The target is a DUF5405 domain-containing protein from Anaerotignum sp. MB30-C6.

Target sequence: MIKLIRDYCIDGQAYDYALKLDTKKDDKDGKRVYSVIGYYGTVDGCIQGLYKVLCRKLVAEEVLTLKEAEKRFQDIANELKVVMPDCFK

Starting antibody Fv, with heavy (HC) and light (LC) chains each numbered sequentially: VH: QVQLVQSGAEVKKPGASVKVSCKASGYNMEFINPNWVRQATGQGLEWMGGMFLSRGTTGYAQKFQGRVTMTTNTAISTAYMELSSLRSEDTAVYYCVRPEELVTEGKYSKAFDPWGQGTLVTVSS VL: QSVLTQPPSASGTPGQRVTISCSGSSSNIGSHSVSWYQQLPGTAPKLLIYSNDNRESGVPDRFSGSKSGTSASLAIGGLQSEDEADYYCAASDSRGPFSHVFGGGTRLTVL

Predicted complex (target, then binder):
């Protein structure tokens, strides 16, 4: 399990990787519950997927100018250690 | 928190098609895997189909195979369900739903949360 | 006919305990987790129970779920008038990709 920012993590599967969010809840047996966000062929795919999720969540939850959005997207990219992709293909 | 808001009620004639929309907030449709469930008046819930967007696949219930098409427009965070060759028995409330996949050590579950508010489609002559 | 079988109705008086059964097969309940939904009149269904026996946030602890073999059960203790609703079980089904199946629903009446 690779822990990422903001309670996201990457977990290995037999043939791919799962991007997950830690719900901070336990089930009846005391086991931590994770929400599956998506499945990807590579760790890089999970990280790029998370970048898209965080950028979309930001725009959905805040009112930003274009200039503010570009700065916040770059900040997220820096946190994930990724290059900022073309602003949404 | 994700919210799903559906298009308004529709009245259609037999043989027509209907396309119901479902707009998500809080997440891009690319990451939600929209599913559709319908409920005829006074009847139970019936799964129609769903998309697995990260894998680019779609599964339809056998009953609707050939009449239903599910698509998305990720630019506007909107999912669509189109049902063709409508009949009177297609009169129902149509729900979009998000499948929430939850995992714990040694356990996997899939449940629908949240649900859209529903879209009534009435098929009458 | 629904793939999962539920009794069409159930009833009780305030304070009683009621159970609602859900019967399936090896391709659904036998292999996959069960979820339960409450539908109040005129509203969309709401998730009550996920992963067989876990309550969704905000669901009173008088609701409980269980699963054994190819069957599941929802129990409602301390029955209240607000519990009058339709209840549906659901599970994934191995017979198709992403396939999901529901019970026929149980109408619970609180006398």

All structures and binding outcomes here are predictions from computed models, not measurements.

The first trial makes the replacements HC N28->H and HC Y108->D. N28, in the HC's first binding loop, rests against target R56, while Y108, in the third, only grazes target Y39. The predicted outcome is no real change in binding, so the starting sequence remains the working design. H28 reaches target K52 as well as R56, and D108 has no lasting contact.

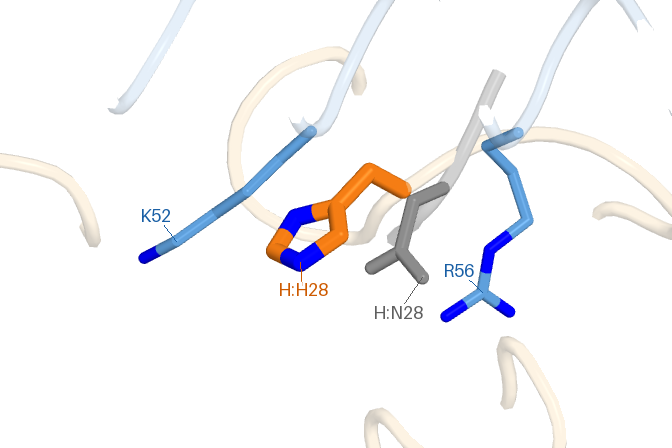
HC N28->H beside target K52 and R56, with the old side chain gray, the new one orange and target residues blue. The close-ups each come from a single predicted structure, whose polar contacts are dashed; the text goes by what most predictions agree on, which may be fewer bonds.

Next come HC T104->D and LC N54->D. T104 hydrogen-bonds to target D27 and lies against V33, and N54 hydrogen-bonds to the backbone of target K28. With these replacements, the binder is expected to grip far more loosely than the working design. No reliable pose emerges, but placing negative charge beside target D27 plausibly causes repulsion.

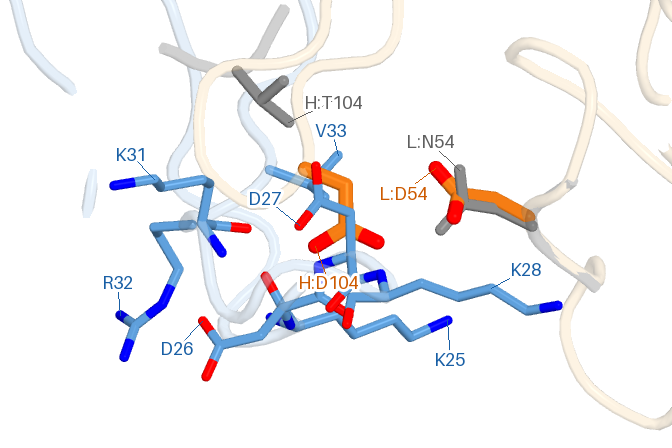
HC T104->D and LC N54->D, overlaid on the earlier pose, near target D27, K28 and V33.

The third trial combines HC E101->F and HC L102->Y. E101 pairs backbone to backbone with target V36, packs against it and hydrogen-bonds to Y39, while L102 sits on target V33 and S35. This variant is predicted to be much the weaker binder and is dropped. Its placement is uncertain, though two bulky rings may fit poorly where the loop runs along a target strand.

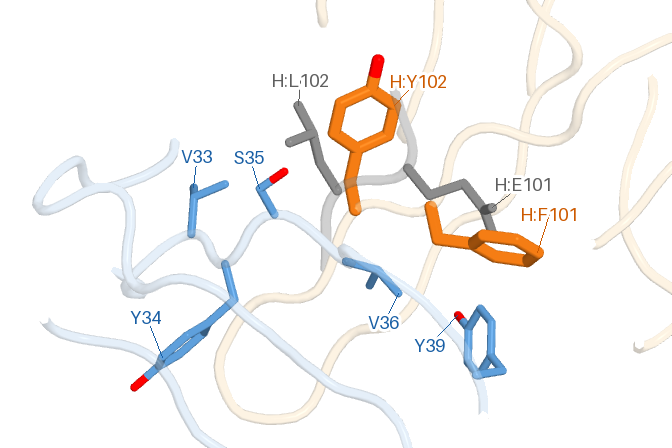
HC E101->F and HC L102->Y with target V33, S35, V36 and Y39.

HC E101->F is then paired with HC F52->G, in the second HC loop. Both original residues touch target Y39. In the prediction, this binder badly underperforms the working design, again without a dependable pose. Phenylalanine cannot supply glutamate's side-chain hydrogen bond and glycine has no ring to pack, so either could be responsible.

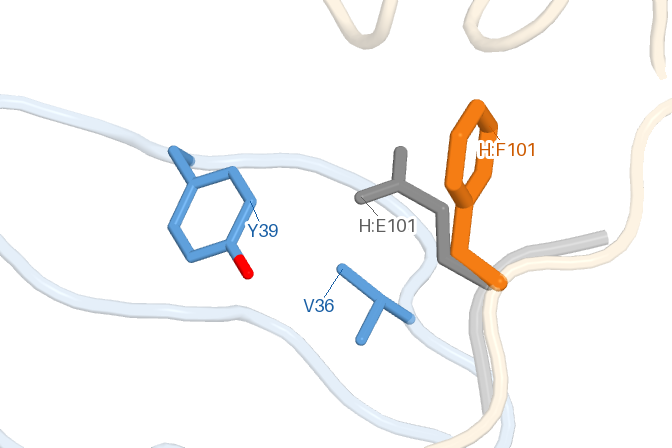
HC E101->F with target V36 and Y39.

The next replacements are HC N28->Y and HC P99->L. N28 lies against target R56, and P99 has no regular contact. Predicted affinity increases, and this variant becomes the working design. Y28 hydrogen-bonds to the R56 backbone and packs against target K57 and A60. Elsewhere, HC E100 gains contact with target S35 and HC F52 leaves Y39. The ring's larger surface probably suits this helix, although L99, still out of contact, could help by reshaping its loop.

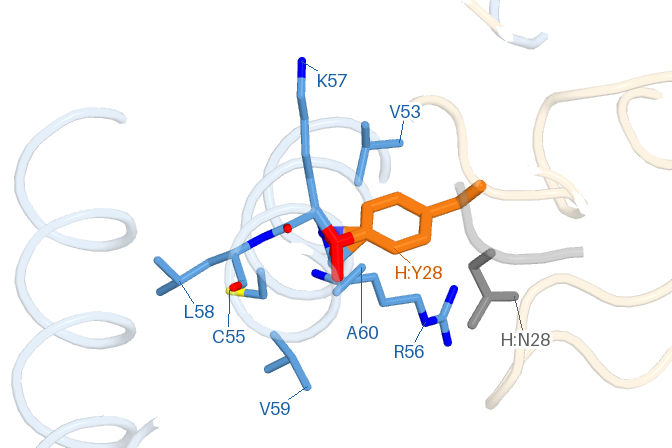
HC N28->Y with target R56, K57 and A60.

HC F31->L and HC E100->T follow. F31 has no steady contact in the working design, whereas E100 hydrogen-bonds to target S35 and packs against it. The computed outcome is a loss of binding, and the pair is set aside. L31 finds target I37, but T100 hardly reaches S35, suggesting that threonine is too short. HC Y28 also loses target K57, and HC E30 loses a salt bridge to R56.

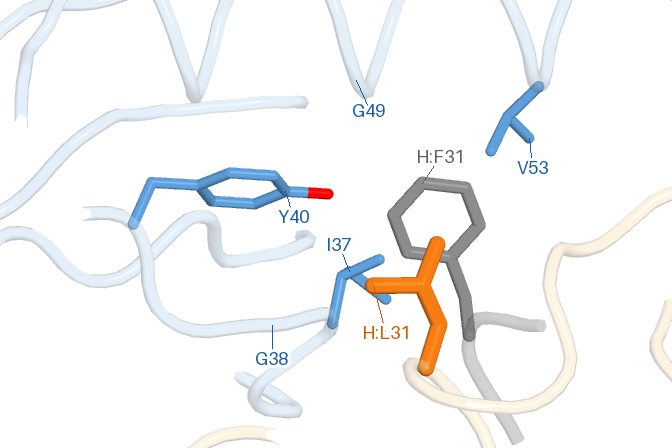
HC F31->L with target I37, G49 and V53.

The seventh trial makes HC Y28->F and LC H100->S. Y28 contacts target R56, K57 and A60, while H100 has no consistent partner. The binder is expected to hold on about as tightly as the working design, which stays unchanged. F28 still packs on K57, HC E30 picks up target I37, and S100 makes no steady contact. The ring at HC 28 therefore seems to matter more than its hydroxyl.

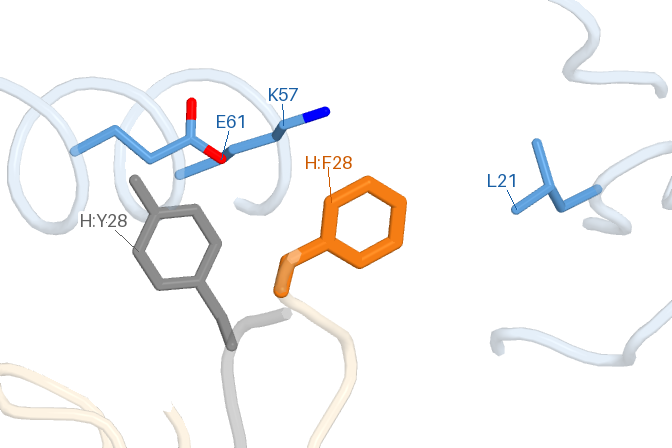
HC Y28->F, with the old binder overlaid on the new pose, near target L21, K57 and E61.

HC V103->W and HC T104->S change neighbors in the third HC loop. V103 shares a backbone hydrogen bond with target Y34, and T104 rests on target D27 and V33. The variant is predicted to be the stronger binder and becomes the working design. W103 keeps the backbone bond and packs against target K20 and Y34, while S104 hydrogen-bonds to D27 and still touches V33. The broad indole and the small hydroxyl donor may both help, even though HC E30 loses its salt bridge to target R56.

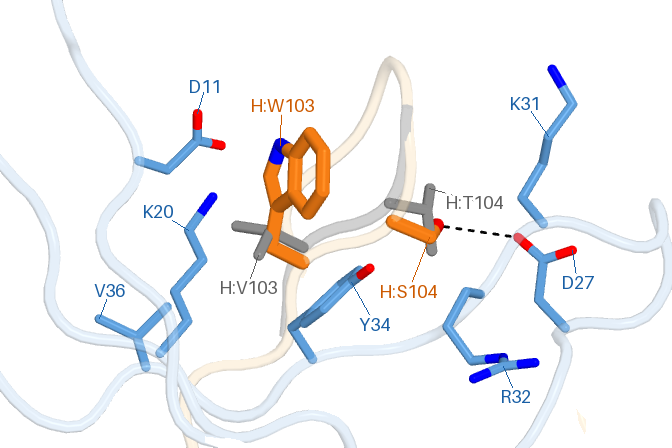
HC V103->W and HC T104->S with target K20, D27 and Y34.

Next are HC E30->S and HC E101->D. E30 now packs on target L21 and forms a salt bridge with K57, and E101 holds target V36 and Y39. The modeled binder falls far short of the working design and has no trustworthy pose. Serine gives up the charge that pairs with K57, and aspartate, though still acidic, may be too short to reach Y39.

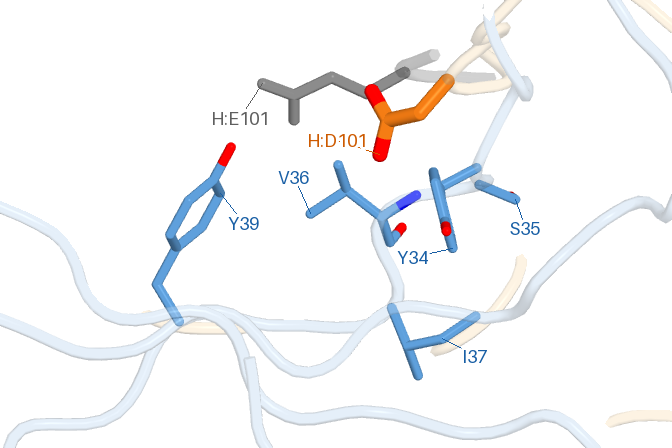
HC E101->D, overlaid on the earlier pose, near target V36 and Y39.

The tenth trial makes HC Y27->A and HC S54->N. Y27 only brushes target K57 and E61, and S54 sits against target Y39. Predicted affinity roughly matches that of the working design, which is retained. A27 skims E61, and N54 lightly touches target I37, G38 and Y39. The ring at HC 27 thus appears dispensable.

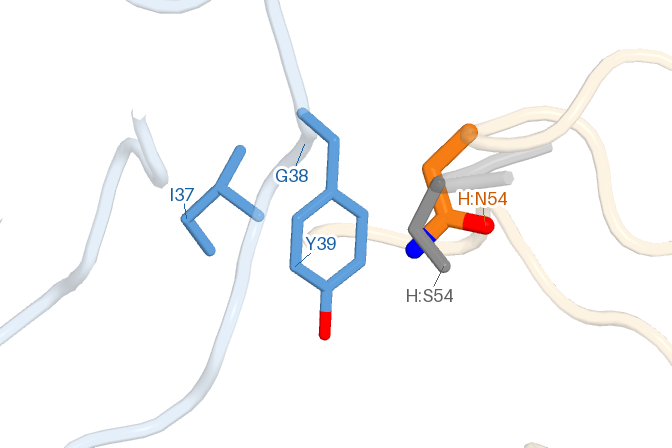
HC S54->N with target I37, G38 and Y39.

HC W103->R and HC S104->Q come next. W103 lies against target K20 and Y34, and S104 contacts target D27 and V33. The predicted result is weaker binding, so neither is kept. R103 retains the backbone bond and K20 contact, touches target V36 and hydrogen-bonds to Y39, but no longer packs on Y34. Q104 keeps both of serine's partners. Losing aromatic packing and putting a positive charge near K20 may outweigh the added hydrogen bond.

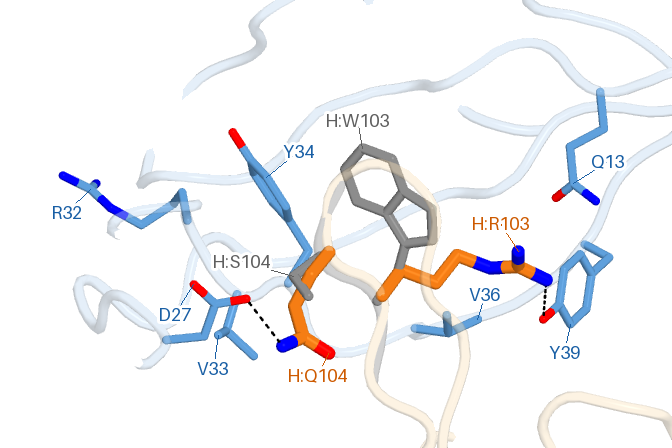
HC W103->R and HC S104->Q with target D27, V33, Y34, V36 and Y39.

The twelfth trial pairs HC S54->A with LC D53->E. S54 touches target Y39, and D53, in the second LC loop, forms a salt bridge with target K28. The binder is expected to grip more loosely, and the working design stands. Both contacts survive, but the longer E53 brings its charge close to target D29. That repulsion is a plausible cause, though the lost serine hydroxyl could also matter.

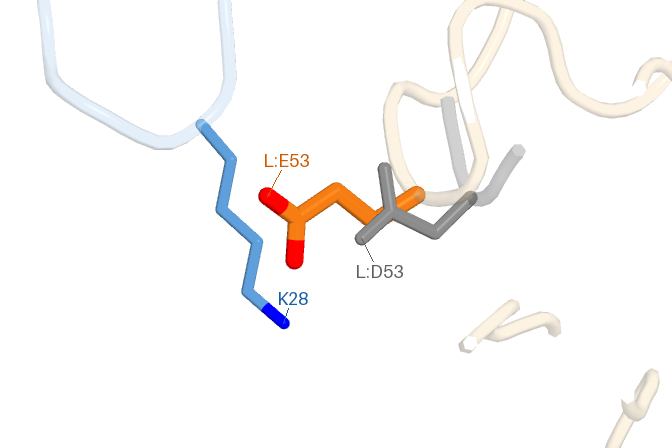
LC D53->E with target K28.

HC Y28->T is tried with HC E105->D. In the working design, Y28 packs on target L21 and K57, and E105 forms a salt bridge with target K31. This variant is the weaker binder in the prediction and is discarded. T28 merely grazes target V53 and R56, D105 touches K31 without the salt bridge, and HC W103 stops packing on Y34. Both new side chains seem too short for their predecessors' jobs.

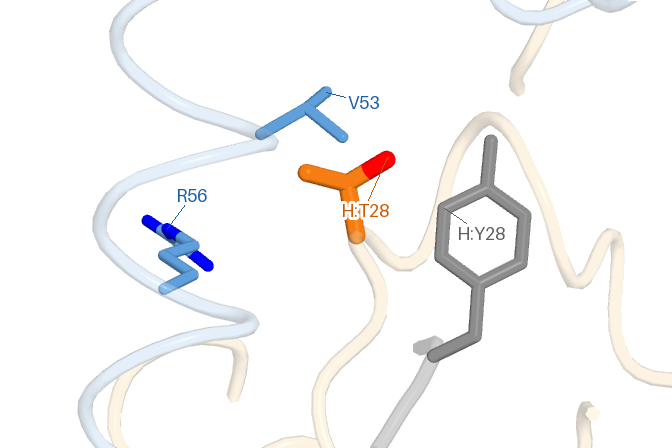
HC Y28->T, with the old binder overlaid on the new pose, near target V53 and R56.

Then come HC E30->H and HC L102->Q. E30 engages target L21 and K57, and L102 covers target V33 and S35. The binder is predicted to underperform the working design by a wide margin. H30 shifts to target V53, giving up the salt bridge, although HC M29 now touches K57. Q102 keeps only V33. The lost charge pair and a polar group against valine could each be costly.

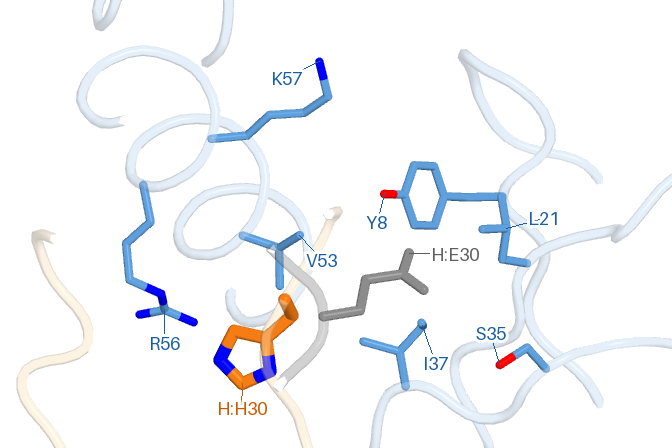
HC E30->H with target L21, V53 and K57.

The fifteenth trial makes HC E101->Y and HC L102->E, where the original pair contacts target V33, S35, V36 and Y39. Computed affinity drops sharply, and the variant is not kept. Y101 preserves the V36 contacts but lacks the Y39 hydrogen bond, and E102 loses S35. HC R55 also loses its hydrogen bond to Y39, and the first HC loop rearranges its contacts. A carboxylate probably sits badly against nonpolar V33.

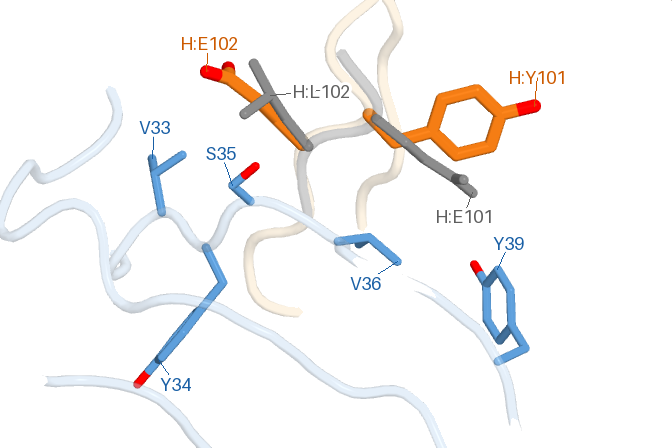
HC E101->Y and HC L102->E with target V33, S35, V36 and Y39.

HC E101->I is combined with LC S57->P. E101 hydrogen-bonds to target V36 and Y39, and S57 to target K25. The predicted outcome is a loss of binding, leaving the working design in place. I101 holds V36 and P57 touches K25, but both side-chain hydrogen bonds vanish, as does the one from HC R55 to Y39. New packing by HC F31 and F52 apparently cannot compensate. The milder loss than in the previous trial may reflect keeping L102.

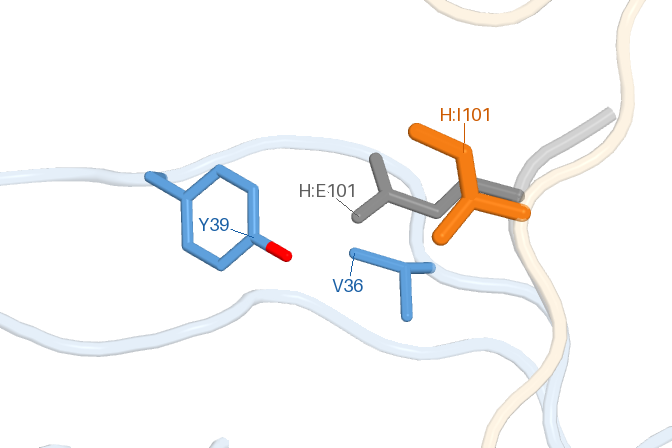
HC E101->I with target V36 and Y39.

Next, HC Y28->I accompanies HC L102->E. Y28 rests on target L21 and K57, and L102 on target V33 and S35. The binder is expected to hold far more loosely than the working design. I28 moves to target V53 and R56, and E102 again keeps only V33. Every variant lacking L102 is predicted to fare much worse, which points toward that position, although it is never changed alone.

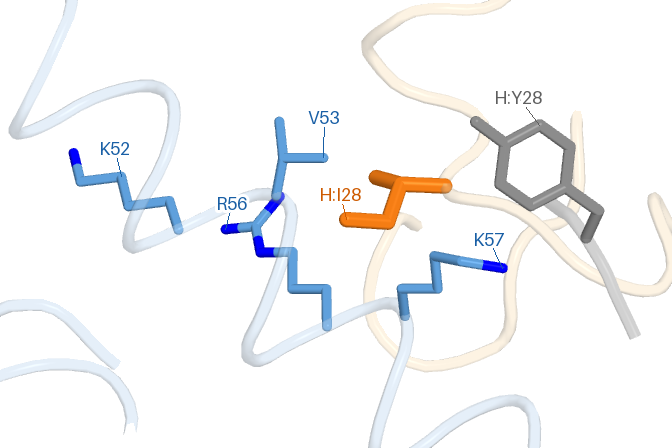
HC Y28->I, with the old binder overlaid on the new pose, near target V53, R56 and K57.

HC R55->E is tried with HC W103->I. R55 packs against and hydrogen-bonds to target Y39, while W103 lies on target K20 and Y34. The variant is predicted to be the weaker binder and is not adopted. E55 has no stable contact, and I103 keeps the backbone bond to Y34 but packs only on target V36. HC E30 regains its salt bridge with target R56, seemingly too little to offset these losses.

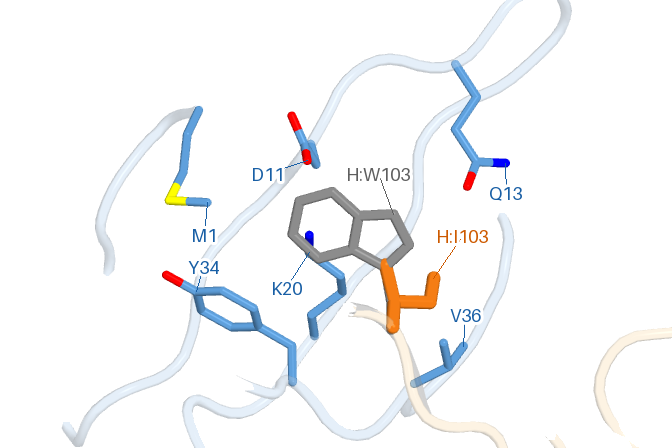
HC W103->I with target K20, Y34 and V36.

The best design overall comes from the eighth trial and carries HC N28->Y, P99->L, V103->W and T104->S. It is predicted to bind far better than the start, with moderate confidence in the modeled interface.

Final sequence: VH: QVQLVQSGAEVKKPGASVKVSCKASGYYMEFINPNWVRQATGQGLEWMGGMFLSRGTTGYAQKFQGRVTMTTNTAISTAYMELSSLRSEDTAVYYCVRLEELWSEGKYSKAFDPWGQGTLVTVSS VL: QSVLTQPPSASGTPGQRVTISCSGSSSNIGSHSVSWYQQLPGTAPKLLIYSNDNRESGVPDRFSGSKSGTSASLAIGGLQSEDEADYYCAASDSRGPFSHVFGGGTRLTVL

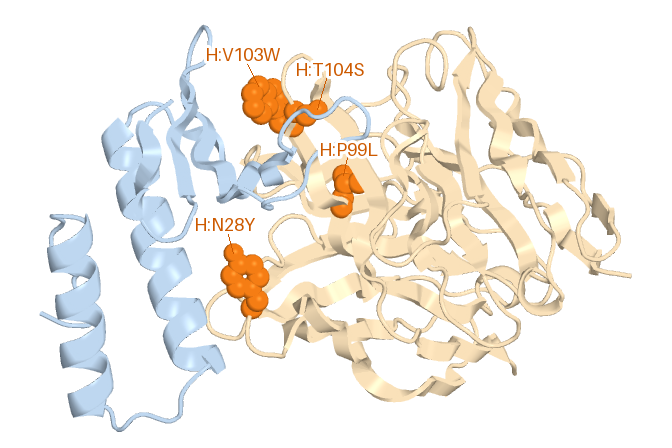
The whole final complex, with the target pale blue, the binder pale orange and side chains that differ from the start as orange spheres.

Since the replacements came in pairs, preferences at single positions are inferences. The predictions favor a third HC loop running along target V33 to V36, with backbone hydrogen bonds from HC 101 and 103. Its preferred side chains are glutamate at 100 for target S35, glutamate at 101 for Y39, leucine at 102 for V33, tryptophan at 103 for K20 and Y34, and a small neutral hydroxyl at 104 for D27.

Around this core, they favor tyrosine or phenylalanine at HC 28 and glutamate at HC 30, both facing target K57, and arginine at HC 55 against Y39. The target's charged loop is met by HC E105 at K31, HC K107 at D27 and D29, LC D53 and N54 at K28, and LC S57 at K25. The predictions disfavor shortening the contacting glutamates, replacing HC E101 or L102, trading the rings at HC 28 and 103 for nonaromatic side chains, and bringing negative charge close to target D27 or D29.